The target is the large ribosomal subunit protein mL53 from Hypocreales.

Target sequence: MITKFMTEITARFNPFSACAKPARLFLTLLPPNARTSGTTISTTLLPRASTEPSSVAVKFKDGKELKFNTGKITIKGLVEEMDRHSRKLQKKADLTD

Starting binder sequence: SHERRLYRNSARSFLANFERVANDPNASYADYRMLFMYLAQEIRLQPDVFPAFEEFRGMRFGSLAEQKAAAEKVIAKLRALVKRLQ

A model of the two together, with the target as the first chain:
């Protein structure tokens, strides 16, 4: 998973819900240097009784924000969507040299 | 600051969840293990926000009583962290 163009990652999930699994796995897949490379990471545990959908949101260096309901996407799909935008930004960076 | 607010809100959410489980007489071993798993993950992601929590990163428990005792320590440390981030 490419994190070099991410400025902020926000995960909000109910730890007692199965719908939290893609959010948990997304956080597990983050490289150990993501925060030291300038990415702010925020985890909010929703209450057990909460009906708020579990979500992962990412802000990118170009100001783009992607937000997904993790009950409606697999971890593979979530990573693919985030990487698609990162590769677009990488291509732009490569062309401006 | 925006980043301090994010960390404070995160710490508050962990505190609320630990307090709710600790105050629930029907809370199970699995409920505590779930919270400790997420705490360990957060410690790994945020070592500079959670330096006082390192002992919980790889903690294993043999009983519910051990988890309850550790949860009391976590609650106290989370209260201090939330106050520090105010």
């Amino acid at each position: 998973m490419i994190t070099k163009f991410m400025t902020e990652i926000t995960a909000r999930f109910n730890p007692f819900s199965a719908c939290a699994k893609p959010a948990r796995l997304f956080l597990t897949l983050l490289p150990p240097n993501a925060r030291t490379s300038g990415t702010t990471i925020s985890t909010t545990l929703l209450p057990r009784a909460s009906t708020e959908p579990s979500s992962v949101a990412v802000k990118f260096k170009d100001g783009k924000e992607l937000k997904f309901n993790t009950g409606k996407i697999t971890i593979k799909g979530l990573v693919e969507e985030m990487d698609r935008h990162s590769r677009k930004l990488q291509k732009k960076a490569d062309l401006t040299d | 600051s925006h980043e301090r607010r994010l960390y404070r809100n995160s710490a508050r959410s962990f505190l609320a969840n630990f307090e709710r489980v600790a105050n629930d007489p029907n809370a199970s071993y699995a409920d505590y293990r779930m919270l400790f798993m997420y705490l360990a993950q957060e410690i790994r992601l945020q070592p500079d926000v959670f330096p006082a929590f390192e002992e919980f990163r790889g903690m294993r428990f043999g009983s519910l009583a051990e988890q309850k005792a550790a949860a009391e320590k976590v609650i106290a440390k989370l209260r201090a962290l939330v106050k520090r981030l105010q």

All structures and binding outcomes described here are computed predictions, not measurements.

## Design 1: F14I

F14I makes the binder much less sticky toward the target in the prediction. In the starting design, which is the parent here, F14 on the binder's first helix lies against target T43 and L45. The smaller I14 reaches only target L45. Elsewhere, binder H2 loses its hydrogen bond to target E8, and binder V21 gains contact with target F16. A β-branched side chain may fill this space less well than a flat ring, although the contact changes are modest for so large a decline. F14 stays.

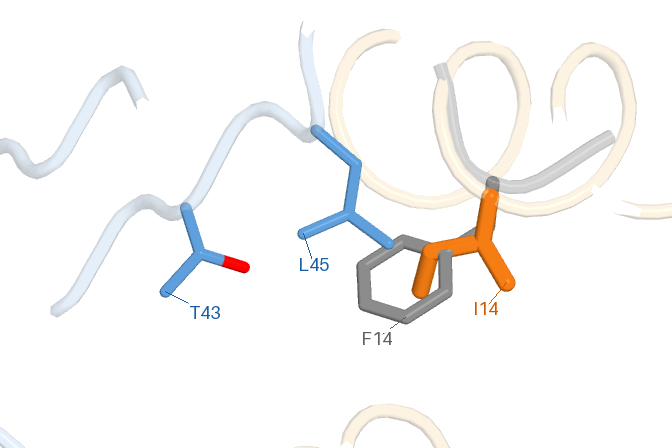
F14I beside target T43 and L45, with the old side chain in gray, the new one in orange and target residues in blue. The close-ups each come from a single predicted structure, whose polar contacts are dashed; some don't hold up in repeat predictions, and the text doesn't count them.

## Design 2: L6H and D31Y

Carrying L6H and D31Y, the modelled complex appears far less stable than the parent. H6, on the first helix, keeps the leucine's contact with target S42. On the second helix, Y31 still touches target F16, but replaces the aspartate's salt bridge to target R48 with packing and a hydrogen bond. Losing the charge pair is a plausible cost, though it cannot be separated from the effect of H6. Neither mutation is kept.

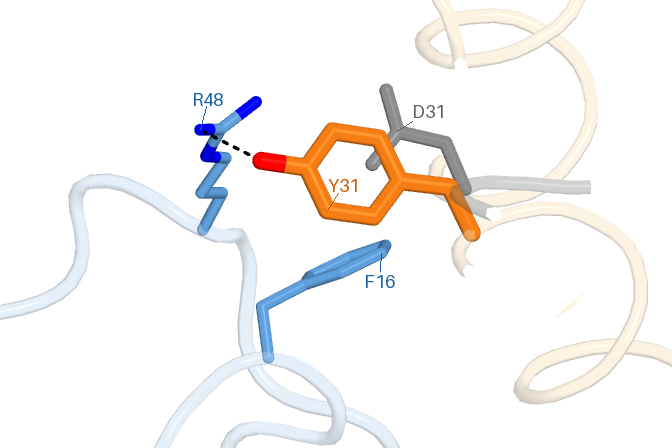
D31Y with target F16 and R48.

## Design 3: R20F

Grafting R20F onto the parent leaves its predicted grip on the target about the same. R20, on the first helix, only grazes target P47, whereas F20 rests against target R48. Aromatic rings can stack favorably with arginine, but neither this contact nor new ones from binder V21 to target F16 and binder Q46 to target R35 brings a clear benefit. The parent is retained.

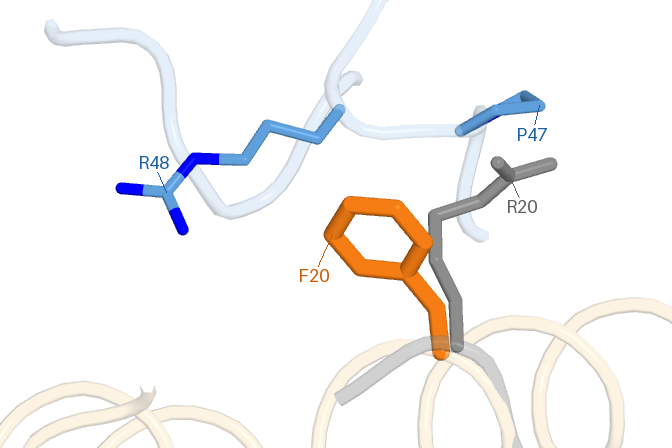
R20F with target P47 and R48.

## Design 4: Y38F and L45K

In the variant with Y38F and L45K, the predicted interaction is greatly weakened, and the binder cannot be placed reliably. Both positions lie on the second helix. In the parent, Y38 nestles among target F13, P15, R24 and L45, while the binder's own L45 covers target L27, L30 and I41. Putting a charged lysine against that nonpolar patch is probably costly, but removal of the tyrosine hydroxyl may also contribute. Both mutations are dropped.

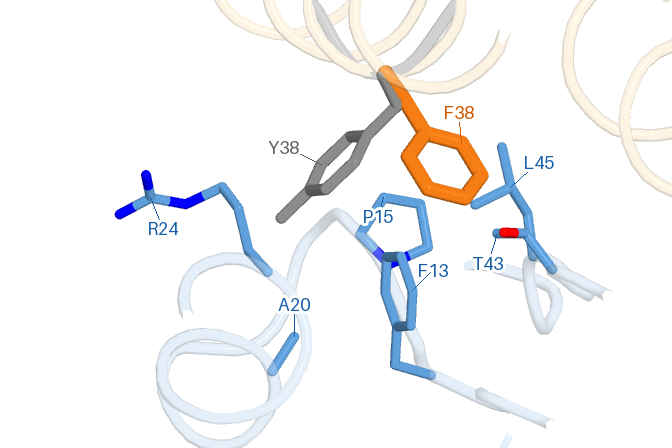
Y38F, laid onto the parent's pose, with target F13, P15, A20, R24, T43 and L45.

## Design 5: M34E

Engineered into the parent, M34E tightens predicted binding. M34, on the second helix, touches target P15. E34 instead lies against the neighboring F16 in the same target loop, and binder D31 loses its contact with that ring. The glutamate's methylene groups can pack while its carboxylate remains available to water, which may suit this position. No new salt bridge appears, however, and the contacts do not clearly explain the gain. The M34E design becomes the parent.

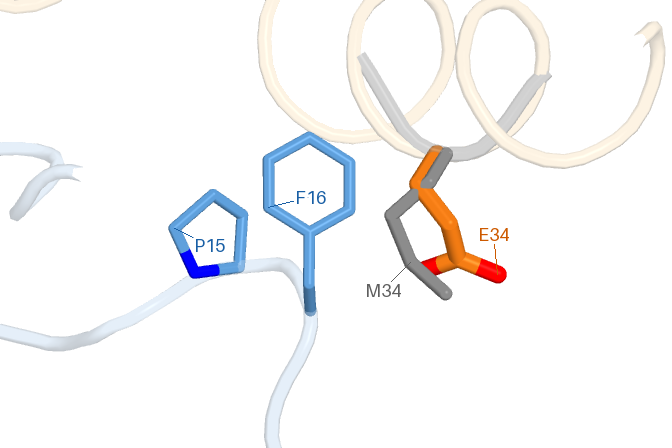
M34E with target P15 and F16.

## Design 6: L6F and D48E

When L6F and D48E are introduced into the parent, predicted binding declines. F6 touches target T40 as well as S42, and E48, in the loop after the second helix, preserves the aspartate's salt bridge to target R35. Binder Q41 gains contact with target L27, while the hydrogen bond from binder H2 to target E8 disappears. Either larger side chain could disturb the fit, but the contacts do not identify which. Neither is carried forward.

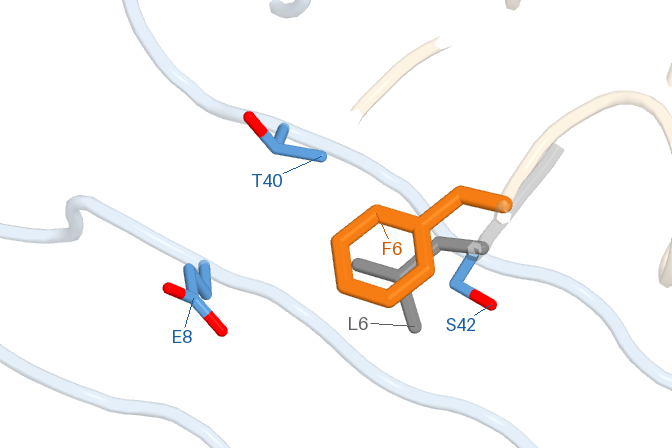
L6F with target E8, T40 and S42.

## Design 7: L6N

L6N leaves the binder's predicted stickiness toward the target essentially unchanged. The leucine's packing against target S42 gives way to a faint brush of N6 with target T40 and S42. Binder H2, F14 and E34 lose their contacts with target E8, T43 and F16, respectively, while binder V21 and Q41 gain contacts with target F16 and L27. This tolerance suggests that neither a hydrophobic residue at position 6 nor the H2 hydrogen bond is essential. The parent keeps L6.

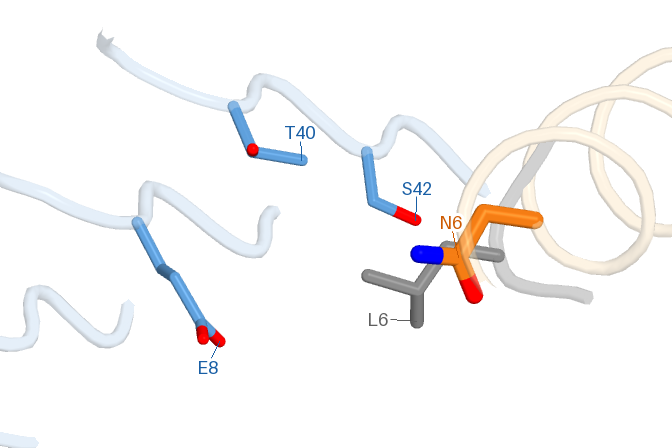
L6N with target E8, T40 and S42.

## Design 8: E3N

Carrying E3N, the computed complex appears about as stable as the parent. Near the start of the first helix, N3 both touches target T40 and hydrogen-bonds to it, just as E3 does. Binder Q46 also gains packing against target I41. A threonine hydroxyl can pair with either an amide or a carboxylate, so the negative charge seems dispensable here. With no clear gain, E3 stays.

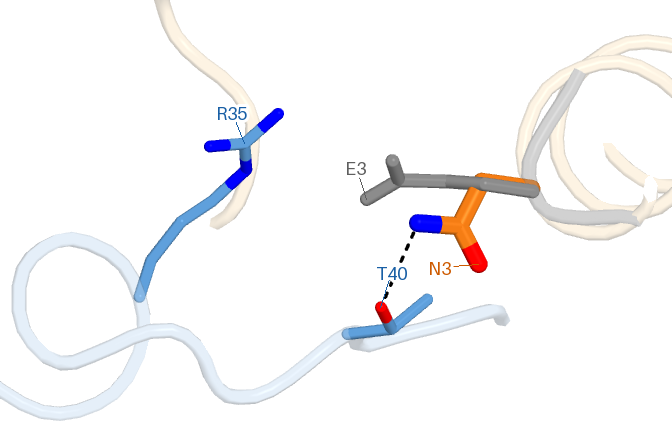
E3N with target R35 and T40.

## Design 9: Y7D

Grafting Y7D onto the parent sharply loosens its predicted grip, leaving no dependable binding arrangement. In the parent, Y7 extends from the first helix to lie against target R35 and hydrogen-bond to it. Aspartate complements arginine in charge, but it is probably too short to take over this role, and it offers no ring for packing. The mutation is discarded.

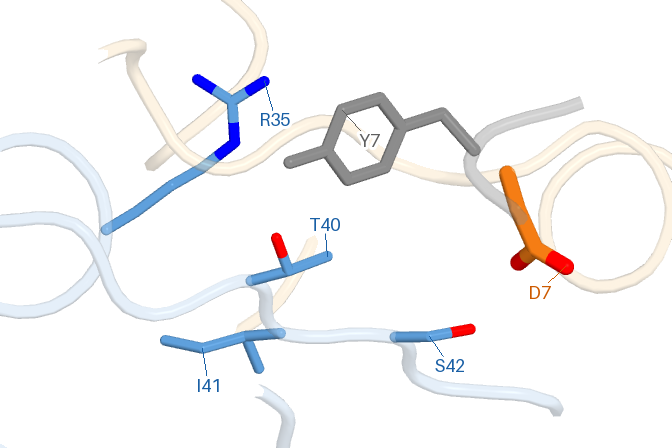
Y7D, laid onto the parent's pose, with target R35, T40, I41 and S42.

## Design 10: R20Y

In the R20Y variant, the predicted interaction is roughly preserved. Like the phenylalanine in design 3, Y20 exchanges a marginal contact with target P47 for packing against target R48, and its hydroxyl finds no hydrogen-bond partner on the target. Binder N17, V21 and L35 gain contacts with target L45, F16 and P15, respectively, without evident benefit. The parent is unchanged.

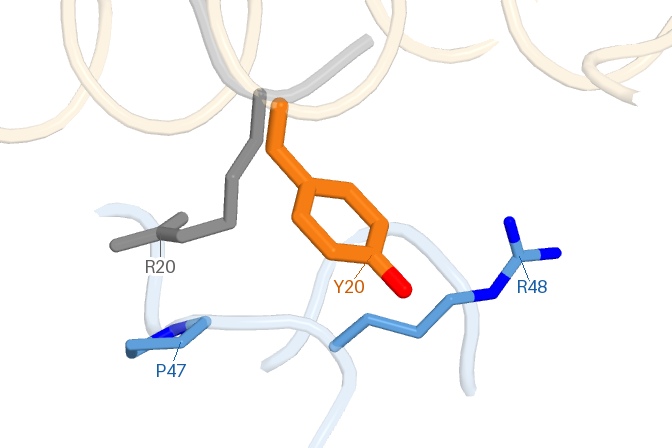
R20Y with target P47 and R48.

## Design 11: Y7L and S10V

Engineered together into the parent, Y7L and S10V loosen predicted binding considerably. L7 makes no consistent contact with the target, so the tyrosine's interaction with target R35 is gone. One helical turn along, V10 touches target S42 and T43 but lacks the hydroxyl with which serine bonds to the T43 backbone. Binder E3 and N17 also lose hydrogen bonds to target T40 and the L46 backbone, and binder F14 loses contact with target T43. Nonpolar packing appears to be a poor substitute for these polar links, although the two mutations cannot be assessed separately. Neither is kept.

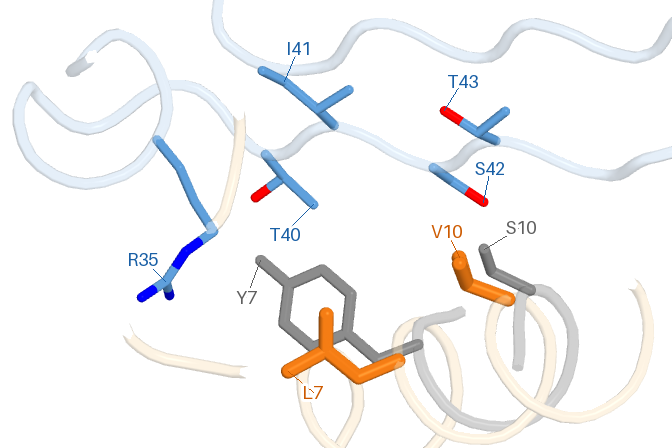
S10V and Y7L with target R35, T40, I41, S42 and T43.

## Design 12: R20W

When R20W is introduced into the parent, predicted binding weakens. W20 trades the arginine's glancing contact with target P47 for packing against target R48, like the other aromatics. Binder D24 gains a salt bridge to that arginine, and binder N17 and L35 gain contacts with target L45 and P15. These additions do not explain the decline. Since phenylalanine and tyrosine are tolerated, the larger indole may be harder to accommodate. R20 stays.

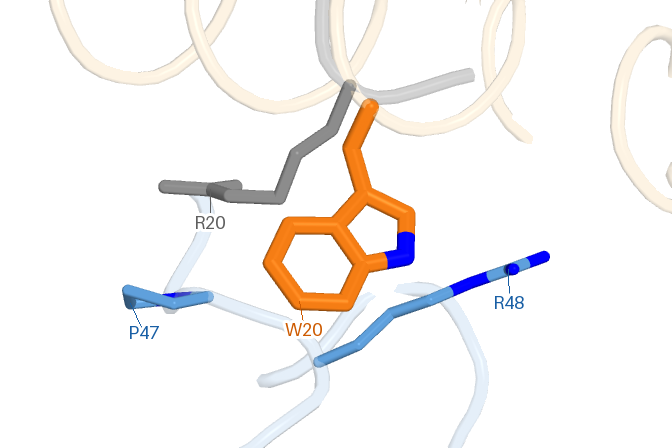
R20W with target P47 and R48.

## Design 13: S13E and N17I

Together, S13E and N17I render the binder far less sticky in the prediction, with no reliable placement on the target. In the parent's first helix, S13 sits against target T44 and L45 and hydrogen-bonds to the L45 backbone, while N17 bonds to the backbone of target L45 and L46. Isoleucine cannot make side-chain hydrogen bonds, and glutamate is probably too long for the serine's close approach. Either change could disrupt recognition of this stretch of backbone, and both are dropped.

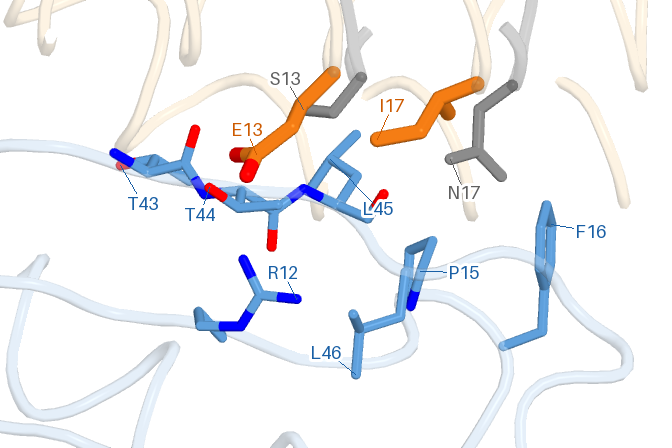
N17I and S13E, laid onto the parent's pose, with target R12, P15, F16, T43, T44, L45 and L46.

## Design 14: D31S

Carrying D31S, the modelled complex appears less stable than the parent. S31 still hydrogen-bonds to target R48, but the salt bridge is lost. New contacts from binder L35 to target P15 and from binder Q46 to target I41 do not compensate. This single mutation supports the inference from design 2 that a negative charge serves position 31 better than a neutral hydrogen-bonding group. D31 is retained.

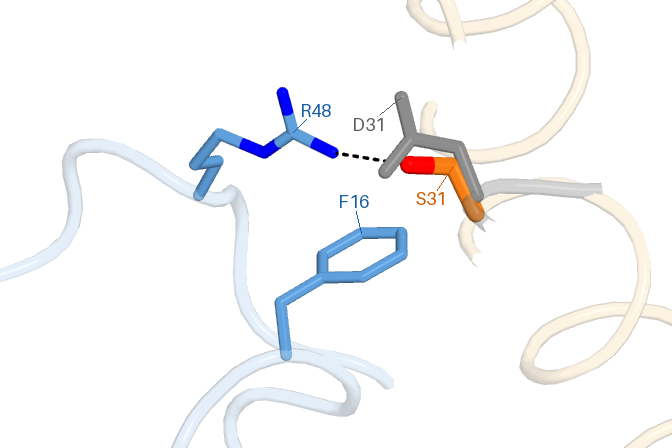
D31S with target F16 and R48.

## Design 15: S10P and F14D

Grafting S10P and F14D onto the parent greatly loosens its predicted grip, and the binder's position becomes uncertain. Proline removes the hydroxyl that bonds to the target T43 backbone and is likely to distort the first helix. Aspartate puts a charge where the F14 ring meets target T43 and L45. Both changes are chemically unfavorable, so the decline cannot be assigned to one. Neither is carried forward.

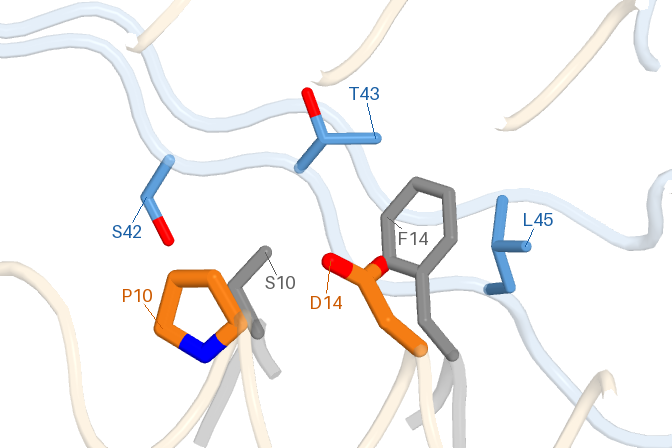
S10P and F14D, laid onto the parent's pose, with target S42, T43 and L45.

## Design 16: S10T and Q41I

In the variant with S10T and Q41I, the predicted interaction is strengthened. T10 keeps the hydrogen bond to the target T43 backbone and adds packing against that residue, consistent with having both a hydroxyl and a methyl group. On the second helix, I41 only skims target R24, L27 and T28, as Q41 does in the parent. Binder V21 gains contact with target F16, while binder F14 loses contact with target T43. The visible change favors T10 as an explanation, but neither mutation is tested alone. This design becomes the parent.

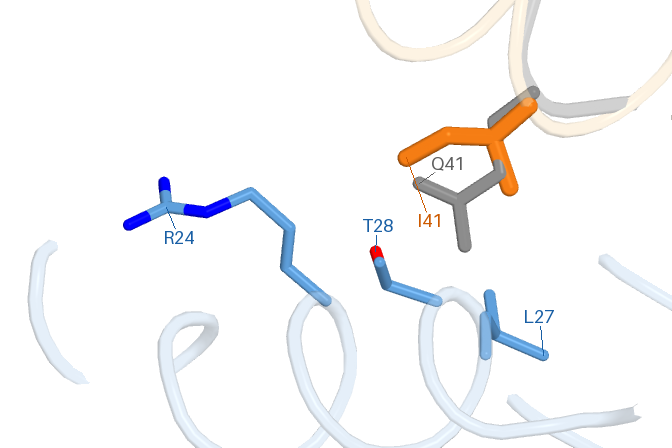
Q41I with target R24, L27 and T28.

## Design 17: L45F

Engineered into the new parent, L45F loosens predicted binding. Binder F45 touches the same target residues as the leucine, L27, L30 and I41, and gains a backbone hydrogen bond to target R35. Meanwhile, binder Q46 loses its hydrogen bond to that arginine. The bulkier ring may shift the end of the second helix unfavorably, so hydrophobicity alone seems insufficient here. The leucine stays.

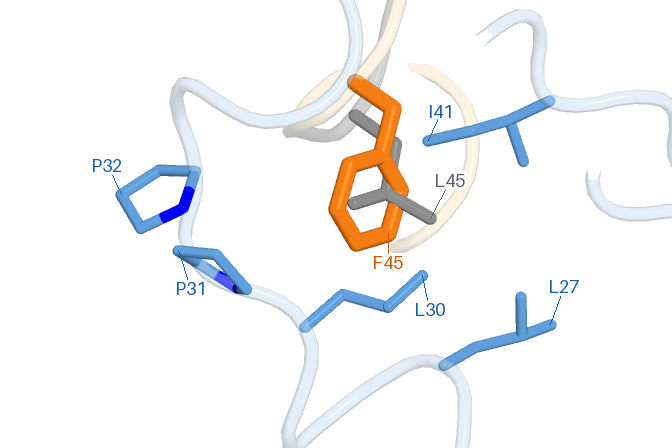
L45F with target L27, L30, P31, P32 and I41.

## Final design and target preferences

The best design overall is design 16, which carries S10T, M34E and Q41I. It has a confidently modelled interface and is predicted to bind better than the starting design.

Final binder sequence: SHERRLYRNTARSFLANFERVANDPNASYADYRELFMYLAIEIRLQPDVFPAFEEFRGMRFGSLAEQKAAAEKVIAKLRALVKRLQ

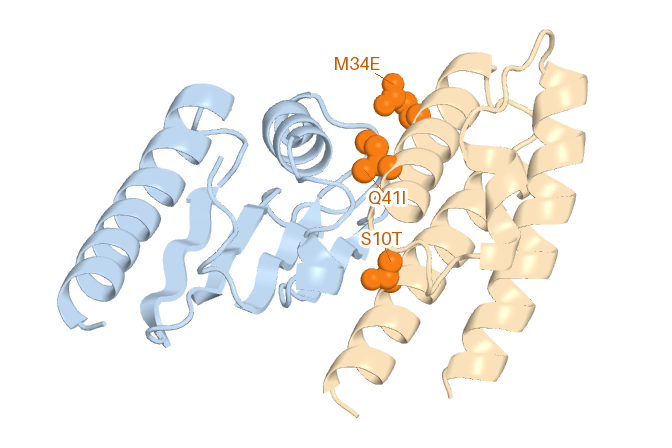
The whole final complex, with the target in pale blue, the binder in pale orange and side chains that differ from the start as orange spheres.

On the binder's first helix, the predictions favor compact polar side chains, T10, S13 and N17, that hydrogen-bond to the target backbone at T43, L45 and L46. Aromatics are favored alongside them, with Y7 engaging target R35 and F14 covering target L45.

On the second helix, the favored arrangement places Y38 among target F13, P15, R24 and L45, and a leucine at binder position 45 against target L27, L30 and I41. Glutamate is preferred to methionine at position 34, beside target F16, and I41 is supported only in combination with T10. An acidic residue at position 31 pairs with target R48, while binder D48 pairs with target R35, although the need for that second charge is untested.

Binder positions 3 and 6 accept asparagine, and position 20 accepts phenylalanine or tyrosine, all without predicted gain. The predictions argue against replacing the rings at 7 and 14, neutralizing D31, or introducing tryptophan at 20 or phenylalanine at 45. Paired mutations also caution against removing the hydrogen-bonding groups at 10 and 17, lengthening S13, or placing a charge at 45. Throughout, they favor side chains of suitable size that preserve these polar links over those that simply add contacts.